User: Which surface of fructose PTS transporter subunit IIA from Bacillaceae does this antibody Fv cover?

Target: MYRKENISVNENIQTQLEAFERIAELAVSNGIADSKQAVVDGLLQREKESTTGFMEGFAIPHTKTTAVTEASVIILKTNDGIEWNSLDGSPVRFIISLLIPESEAGTTHLTLLSALSRMLIHSDVREQLMQANNATEILTVLTSVMQSN

Starting Fv: VH: DVQLQESGPSLVKPSQTLSLTCSVTGDLNILGLLSWIRKFPGNRLEYMGFVFLDGHTVYNPSLKSRISITRDTSKNQYYLDLNSVTTEDTATYYCANRFQFYWGQGTLVTVSA VL: DIVLTQSPATLSVTPGNSVSLSCRASQSVRKSLHWYQQKSHESPRLLIKYAKNSVSGIPSRFSGSGSGTDFTLSINSVETEDFGMYFCQQDDDESFTFGGGTKLEIK

Backbone model:
Amino acid sequence: MYRKENISVNENIQTQLEAFERIAELAVSNGIADSKQAVVDGLLQREKESTTGFMEGFAIPHTKTTAVTEASVIILKTNDGIEWNSLDGSPVRFIISLLIPESEAGTTHLTLLSALSRMLIHSDVREQLMQANNATEILTVLTSVMQSN
Amino acid sequence: DVQLQESGPSLVKPSQTLSLTCSVTGDLNILGLLSWIRKFPGNRLEYMGFVFLDGHTVYNPSLKSRISITRDTSKNQYYLDLNSVTTEDTATYYCANRFQFYWGQGTLVTVSA
Amino acid sequence: DIVLTQSPATLSVTPGNSVSLSCRASQSVRKSLHWYQQKSHESPRLLIKYAKNSVSGIPSRFSGSGSGTDFTLSINSVETEDFGMYFCQQDDDESFTFGGGTKLEIK
């Protein structure tokens, strides 16, 4: 699920739309999706329902679409905070995006979103992720948390 | 918009199981978790537990041996079972959404012989 | 096990005056501290989230401050509809805790 090539740090992204475009770009270039526009549109449509901005700089934008061929997580860590209408009002700097094939929407979707939610309610995990400086460190934290759960 | 409504019996005898339903209208944000909270006579509030969308639960340790929180996603309903009740379990019971801050109206349950 | 201690337990005030309500946590909850108002026979009403953030539909006379262990709810120019119970609540760990409440009553 978590792959180093799907984690990009030091991103110079200024808006939520730019973040969605970057997620879609990585998704296509890494073979996760076959259409940038379908991924961007799905992320935008989900965000219209309610914010995916969590707290203390985290967001979990996610979508289900036929353009995605394998359930995947794409992570962006940005240099600047991005306005996201987050639950706590904080700008977002750590983005964990979940991309789900439409065929898996009922089971894989809920399981993966719930696992992310269980991870991110812990402030020590959020602090470790925010202090990580590269994709390898982020992957190490995520792998450690999954094994402990 | 999300609306939460508690339902169930208003009177339960000691040693029985208290069973309540929370009916949800609208869609909860995936970051919103369904929780049960109770208010005792004398205005003390106690968190009881919550459930994630996949059914995983976290319970208040003081209740862990007696509590069960479950859900039925097809009915958009969440359930509270509290076993082996005593008169000390008399309270107003609420369901609430953890991160979106929606609350039901509450239901008073009296535990009495 | 995070304990929230609210003080005072009861606060009597003449409408038009300003008040401050205190909530102290037994360990740091960062900014994950929320304030509720509860009137008799009503559900709790969220006033302030994350220590100081405004909530849509709540009058601006309500404000919050603090972080870590010491938090304050301020009510400028108390109105008659403000009387009731006030609770703080934290959610920095897996389980939530509530303070014991402050009763705001007319002097």
């Amino acid at each position: 699920m978590y792959r180093k090539e799907n984690i990009s740090v030091n991103e110079n992204i200024q808006t939520q739309l730019e973040a969605f475009e970057r997620i879609a770009e990585l998704a296509v270039s890494n073979g996760i999706a076959d259409s940038k526009q379908a991924v961007v549109d799905g992320l935008l449509q989900r965000e219209k329902e309610s914010t995916t901005g969590f707290m203390e700089g985290f967001a979990i934008p996610h979508t289900k679409t036929t353009a995605v061929t394998e359930a995947s997580v794409i992570i962006l860590k940005t240099n600047d905070g991005i306005e996201w209408n987050s639950l706590d009002g904080s700008p977002v700097r750590f983005i964990i995006s979940l991309l789900i094939p439409e065929s898996e929407a009922g089971t894989t979707h809920l399981t993966l979103l719930s696992a992310l939610s269980r991870m991110l309610i812990h402030s020590d995990v959020r602090e470790q992720l925010m202090q990580a400086n590269n994709a390898t460190e982020i992957l190490t934290v995520l792998t450690s948390v999954m094994q402990s759960n | 918009d999300v609306q939460l409504q508690e339902s169930g019996p208003s009177l339960v005898k000691p040693s029985q199981t208290l069973s309540l339903t929370c009916s949800v209208t609208g869609d909860l944000n995936i970051l919103g978790l369904l929780s049960w909270i109770r208010k005792f006579p004398g205005n003390r509030l106690e968190y009881m537990g919550f459930v994630f969308l996949d059914g995983h639960t976290v319970y208040n340790p003081s209740l862990k041996s007696r509590i069960s929180i479950t859900r039925d996603t097809s009915k958009n309903q969440y359930y509270l079972d509290l076993n082996s009740v005593t008169t000390e379990d008399t309270a107003t019971y609420y369901c609430a959404n953890r991160f979106q801050f929606y609350w039901g109206q509450g239901t008073l349950v009296t535990v009495s012989a | 096990d995070i304990v929230l201690t609210q003080s005072p337990a009861t606060l009597s005030v003449t409408p038009g005056n300003s008040v401050s309500l205190s909530c102290r946590a037994s360990q740091s909850v960062r900014k994950s501290l929320h304030w509720y108002q509860q009137k008799s026979h009503e559900s709790p009403r969220l006033l302030i989230k994350y220590a100081k953030n405004s909530v849509s539909g709540i009058p601006s006379r309500f404000s919050g401050s603090g972080s870590g262990t010491d938090f304050t709810l301020s009510i400028n120019s108390v109105e008659t509809e403000d009387f009731g119970m006030y609770f703080c609540q934290q959610d920095d760990d897996e389980s939530f805790t509530f303070g014991g409440g402050t009763k705001l009553e007319i002097k």

Expert: It covers a helical face from L110 to I121 and neighboring loops around F54 and L87. All structures and binding effects here are predictions, not measurements. Binder residues carry H: or L: for heavy or light chain, target residues have no prefix, and numbering is sequential along each chain. The parent sequence is the best design so far.

User: Predict how target engagement responds to I to V at H:30, D to L at H:54, R to S at L:30 and E to G at L:94.

Expert: H:I30 touches L113, H:D54 and L:R30 form salt bridges with R118 and E127 respectively, and L:E94 meets I121 and H122. Engagement is predicted to be weaker. H:L54 rests against L110, T111 and S114, but both bridges vanish, which may explain the decline.

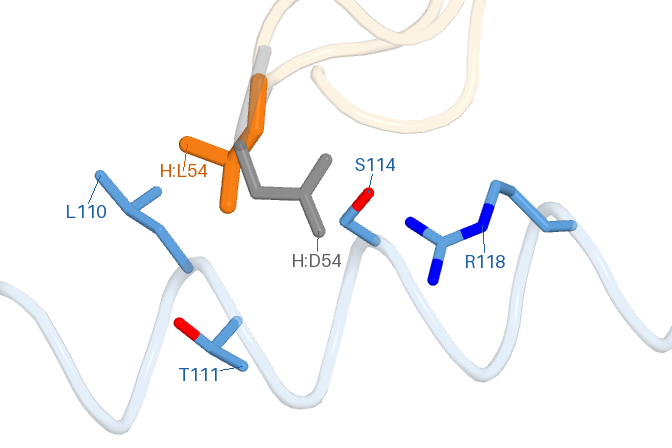
D to L at H:54, old side chain gray and new orange, with target L110, T111, S114 and R118 in blue. These views use one predicted model apiece and draw its polar contacts as dashes; some don't hold up in repeat predictions, and the text doesn't count them.

User: Would one anticipate poorer predicted binding with L to H at H:31 and F to K at H:52?

Expert: H:L31 lies against T52, F54 and I60, and H:F52 against S117, R118 and I121. Yes, much weaker binding is predicted. No reliable pose emerges; polar side chains probably suit these largely hydrophobic patches badly.

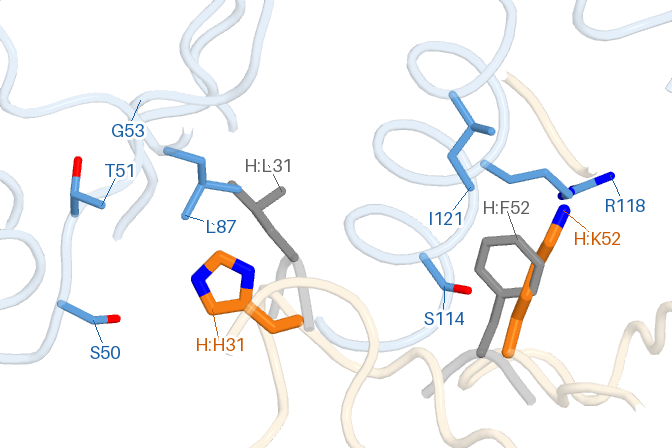
L to H at H:31 and F to K at H:52, with T51, R118 and I121.

User: Suppose we had L to R at H:31, L to N at H:53, N to T at L:53 and E to L at L:94. Would this be a poorer binder?

Expert: H:L31 occupies the F54 patch, H:L53 touches L110, L:N53 hydrogen-bonds to the D88 backbone, and L:E94 meets H122. Yes, a far poorer one is predicted. Its placement is uncertain, perhaps because both heavy-chain leucines give way to polar residues.

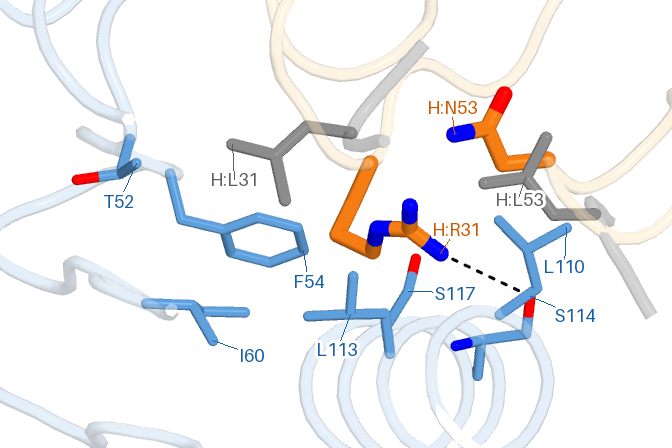
L to R at H:31 and L to N at H:53, with F54, I60 and L110.

User: Does combining I to E at H:30, L to A at H:53, F to L at H:99 and N to S at L:53 reduce binding?

Expert: H:I30 touches L113, H:L53 touches L110, H:F99 spans F54, M55, L87 and I121, and L:N53 bonds to D88. No, predicted binding holds, and the parent sequence stays. H:E30 gains a salt bridge to R46 and a hydrogen bond to H62, possibly offsetting contacts the smaller replacements give up.

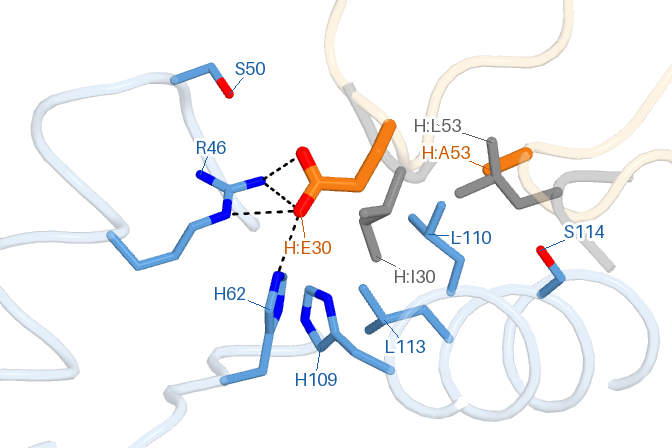
I to E at H:30 and L to A at H:53, with R46, H62 and S114.

User: I only have budget for improvements. Does a mutant with F to V at H:52, D to R at H:54, R to Y at H:98 and R to D at L:30 qualify?

Expert: H:F52 and H:D54 engage R118, H:R98 grazes I121, and L:R30 pairs with E127. It doesn't; predicted binding falls steeply. There is no dependable pose, but the charge reversals could repel R118 and E127.

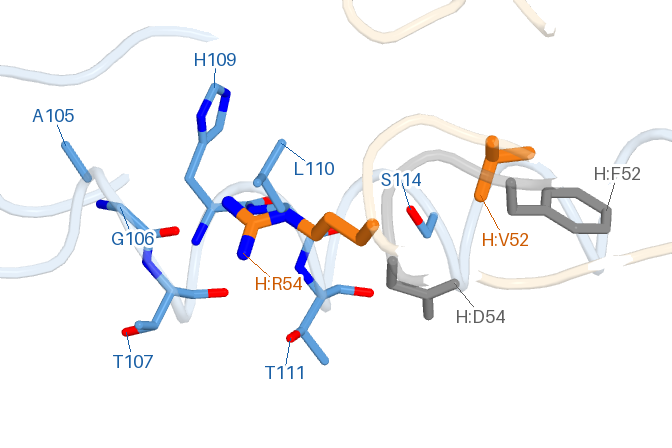
D to R at H:54 and F to V at H:52, overlaid on the parent pose with L110, T111 and S114.

User: My colleague predicts that N to S at L:53 with D to H at L:92 weakens binding. Is that true?

Expert: L:N53 bonds to the D88 backbone, while L:D92 skims I121, S123 and R126. No, stronger binding is predicted, making this the parent sequence. L:S53 only brushes D88, and L:H92 only brushes S123. H:D54 gains a hydrogen bond to S114, but the contacts don't clearly explain the improvement.

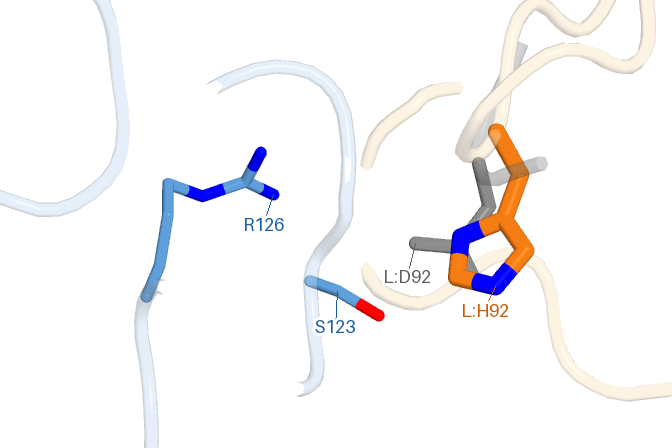
D to H at L:92, with S123 and R126.

User: Predict the consequence of F to V at H:50, F to I at H:52, D to L at H:54 and F to L at H:99.

Expert: H:F50 grazes I121, H:F52 and H:D54 engage R118, and H:F99 touches F54, L87 and I121. Engagement is expected to be much weaker. H:I52 still meets the helix, but H:L54 cannot form the salt bridge and H:L99 keeps only L87. Those losses may add up.

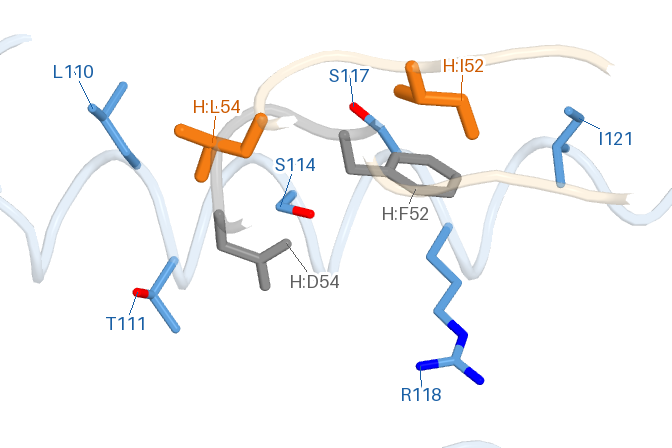
D to L at H:54 and F to I at H:52, with S114, S117 and R118.

User: Is weaker binding predicted for I to D at H:30, L to M at H:31, F to R at H:99 and S to Q at L:53?

Expert: Here H:I30 touches H62 and L113, H:L31 and H:F99 both meet F54 and L87, and L:S53 brushes D88. No, better binding is predicted, and this becomes the parent sequence. H:D30 pairs with R46 and hydrogen-bonds to H62 and H109, while H:M31 nestles against T52, F54, I60 and L113. H:R99 keeps F54 and L87, and L:Q53 bonds to the D88 backbone. Charge pairing and flexible hydrophobic packing plausibly help, though no swap is isolated.

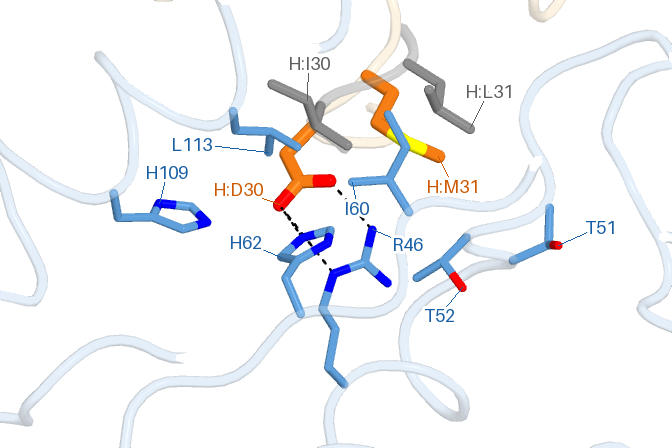
L to M at H:31 and I to D at H:30, with R46, I60, H62 and H109.

User: Suppose H to S at H:56 and V to D at H:58 were present. Would binding suffer?

Expert: H:H56 leans on and hydrogen-bonds to R118; H:V58 has no lasting contact. No, it is predicted to be about as good, so the parent sequence stands. H:S56 keeps the bond, and H:D58 reaches I121 and H122, perhaps balancing lost packing.

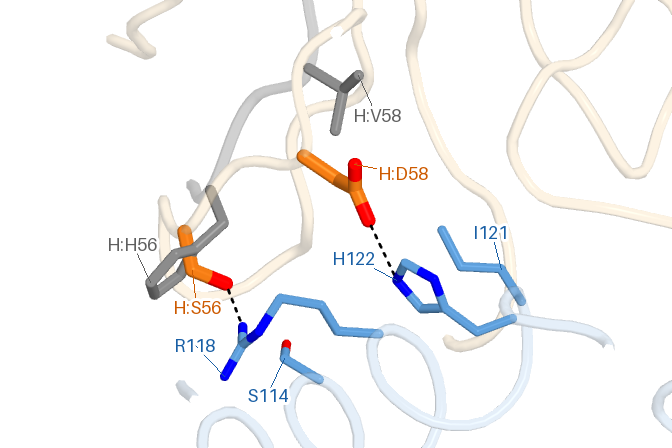
H to S at H:56 and V to D at H:58, with R118, I121 and H122.

User: Do D to N at H:30, R to T at H:98, R to K at H:99 and D to N at L:93 reduce binding?

Expert: H:D30 pairs with R46, H:R98 skims I121, H:R99 meets F54 and L87, and L:D93 engages H122 and S123. Yes, they reduce predicted binding. L:N93 preserves its contacts, but H:N30 only hydrogen-bonds to R46 and H62, and H:K99 moves to I121. The missing salt bridge may contribute.

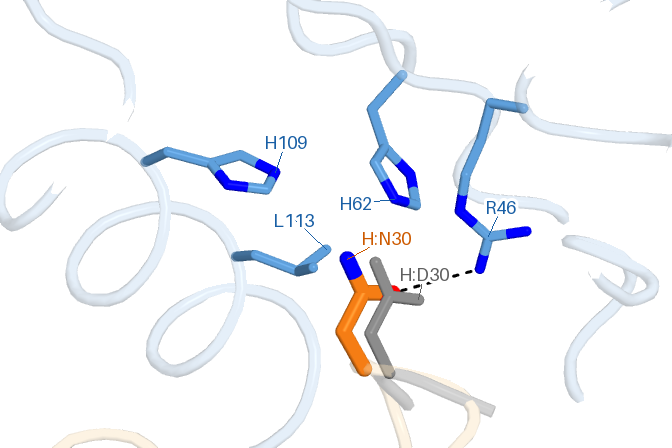
D to N at H:30, with R46, H62, H109 and L113.

User: Does F to L at H:52, with R to K at L:30, Y to D at L:50 and D to S at L:93, qualify for my budget?

Expert: H:F52 covers S117 and R118, L:R30 pairs with E56 and E127, L:Y50 touches D88, and L:D93 bonds to S123. It doesn't; expected binding drops sharply. The pose is unresolved, though losing aromatic packing and placing an acid near D88 could both hurt.

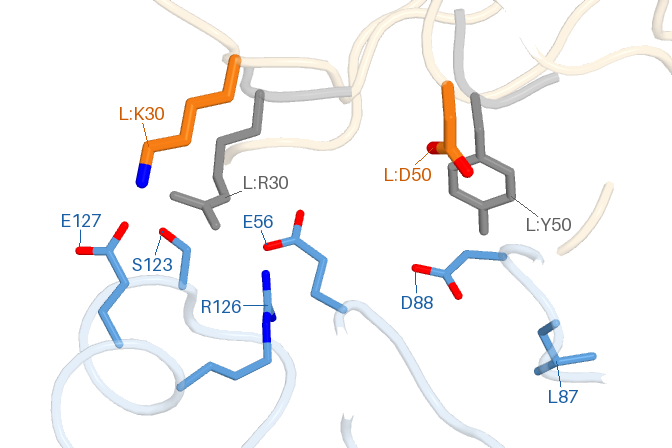
R to K at L:30 and Y to D at L:50, overlaid on the parent pose with E56, D88 and E127.

User: My colleague expects poorer binding from M to Q at H:31, F to A at H:52, D to S at H:54 and R to V at H:99. Do you agree?

Expert: H:M31 and H:R99 share F54, while H:F52 and H:D54 share R118. Yes, much poorer binding is predicted. H:Q31 bonds to the T51 backbone, H:A52 loses contact, H:S54 keeps only S114, and H:V99 only L87. Loosening both patches is the likely cause.

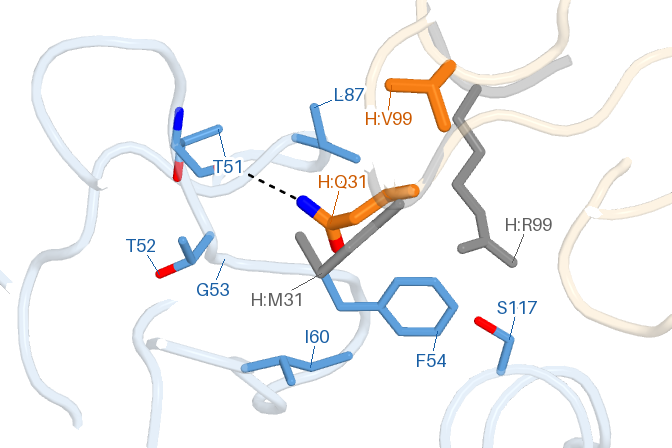
M to Q at H:31 and R to V at H:99, with T51, F54 and L87.

User: Predict the effect of D to Y at H:54, H to W at H:56, D to M at L:93 and E to S at L:94.

Expert: The heavy-chain pair engages R118, and the light-chain acids meet H122. Modelled engagement is far weaker. No trustworthy pose appears; bulky rings may fit poorly where polar contacts held R118.

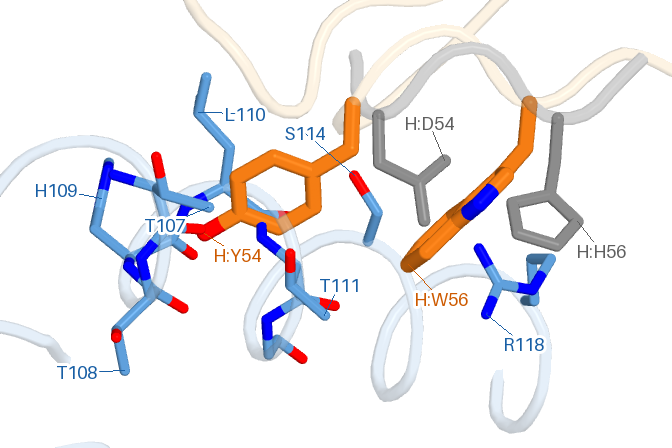
D to Y at H:54 and H to W at H:56, overlaid on the parent pose with L110, S114 and R118.

User: Would one anticipate a loss with D to Y at H:54 and Q to N at H:100?

Expert: H:D54 engages S114 and R118, and H:Q100 grazes L87. Yes, a large loss is expected. The pose shifts, with H:Y54 against L110 and L113 and H:N100 against L87. These contacts apparently cannot replace the salt bridge and the packing lost by H:D30 and H:M31.

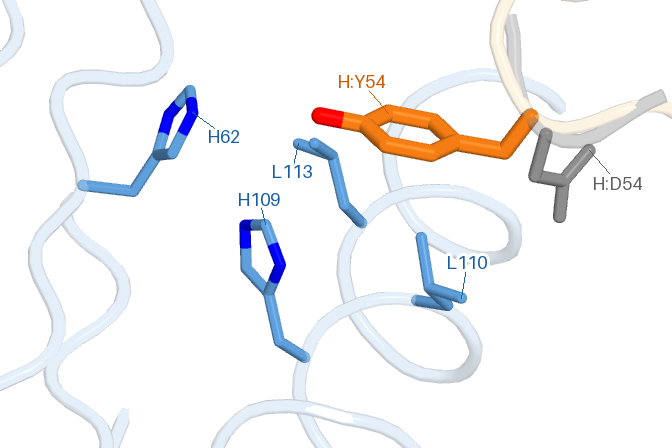
D to Y at H:54, with the parent overlaid on the new pose beside L110 and L113.

User: Suppose we had K to R at L:31 and D to S at L:91. Would this mutant be a poorer binder?

Expert: L:K31 forms a salt bridge with D88 and bonds to S90; L:D91 has no stable contact. No, modelled binding is comparable, leaving the parent sequence unchanged. L:S91 skims M55, and L:R31 bonds to the D88 and G89 backbones, seemingly an even trade.

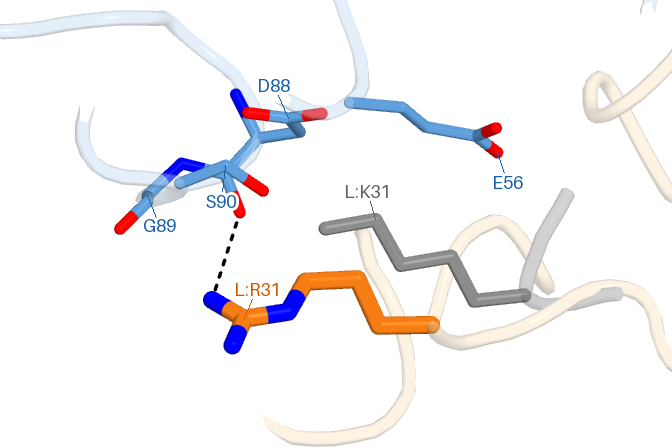
K to R at L:31, with D88, G89 and S90.

User: Do N to S at H:29, D to S at H:30, D to Y at H:54 and D to I at L:93 reduce binding?

Expert: H:N29 bonds to S50 and T51, H:D30 pairs with R46, H:D54 with R118, and L:D93 bonds to S123. Yes, predicted binding falls greatly. No convincing pose results, plausibly because both target arginines lose their acidic partners.

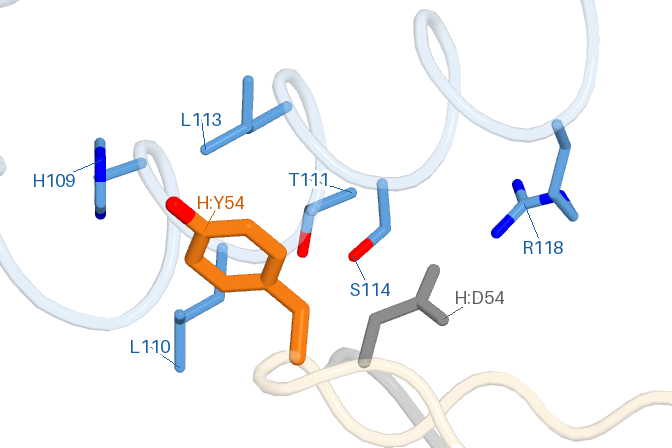
D to Y at H:54, overlaid on the parent pose with L110, S114 and R118.

User: Which design is best overall, and what does this target want?

Expert: The best carries H:D30, H:M31, H:R99, L:Q53 and L:H92. It has a confidently modelled interface and is predicted to bind far better than the start.

Final Fv: VH: DVQLQESGPSLVKPSQTLSLTCSVTGDLNDMGLLSWIRKFPGNRLEYMGFVFLDGHTVYNPSLKSRISITRDTSKNQYYLDLNSVTTEDTATYYCANRRQFYWGQGTLVTVSA VL: DIVLTQSPATLSVTPGNSVSLSCRASQSVRKSLHWYQQKSHESPRLLIKYAKQSVSGIPSRFSGSGSGTDFTLSINSVETEDFGMYFCQQDHDESFTFGGGTKLEIK

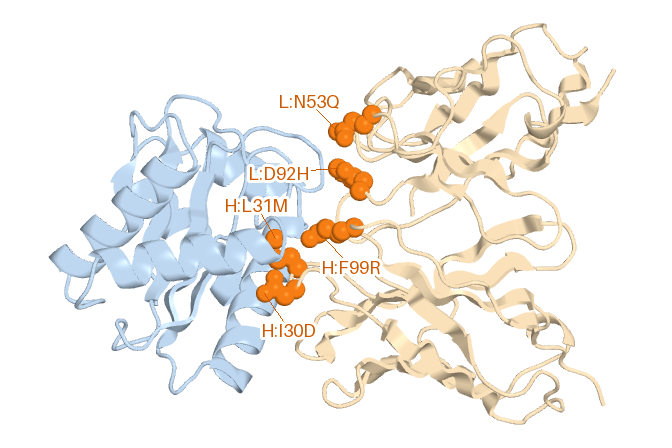
The final complex, target pale blue and binder pale orange, with side chains that differ from the start as orange spheres.

The predictions favor aspartates at H:30 and H:54 facing R46 and R118, a flexible hydrophobic residue at H:31 against F54 and I60, and phenylalanine at H:52 over S117 and R118. At H:99, arginine can cover F54 and L87 without a ring. Around these, the favored design has L:R30 facing E56 and E127, and polar light-chain residues bonding to D88, H122 and S123. H:56, H:58, L:31 and L:91 tolerate the swaps made in the mutants that hold level.

Because the swaps come in groups, each preference is an inference. Still, the predictions argue against polar or charged residues at H:31, removing the acid at H:30, and above all replacing H:F52 or H:D54, since every mutant that changes either fares worse.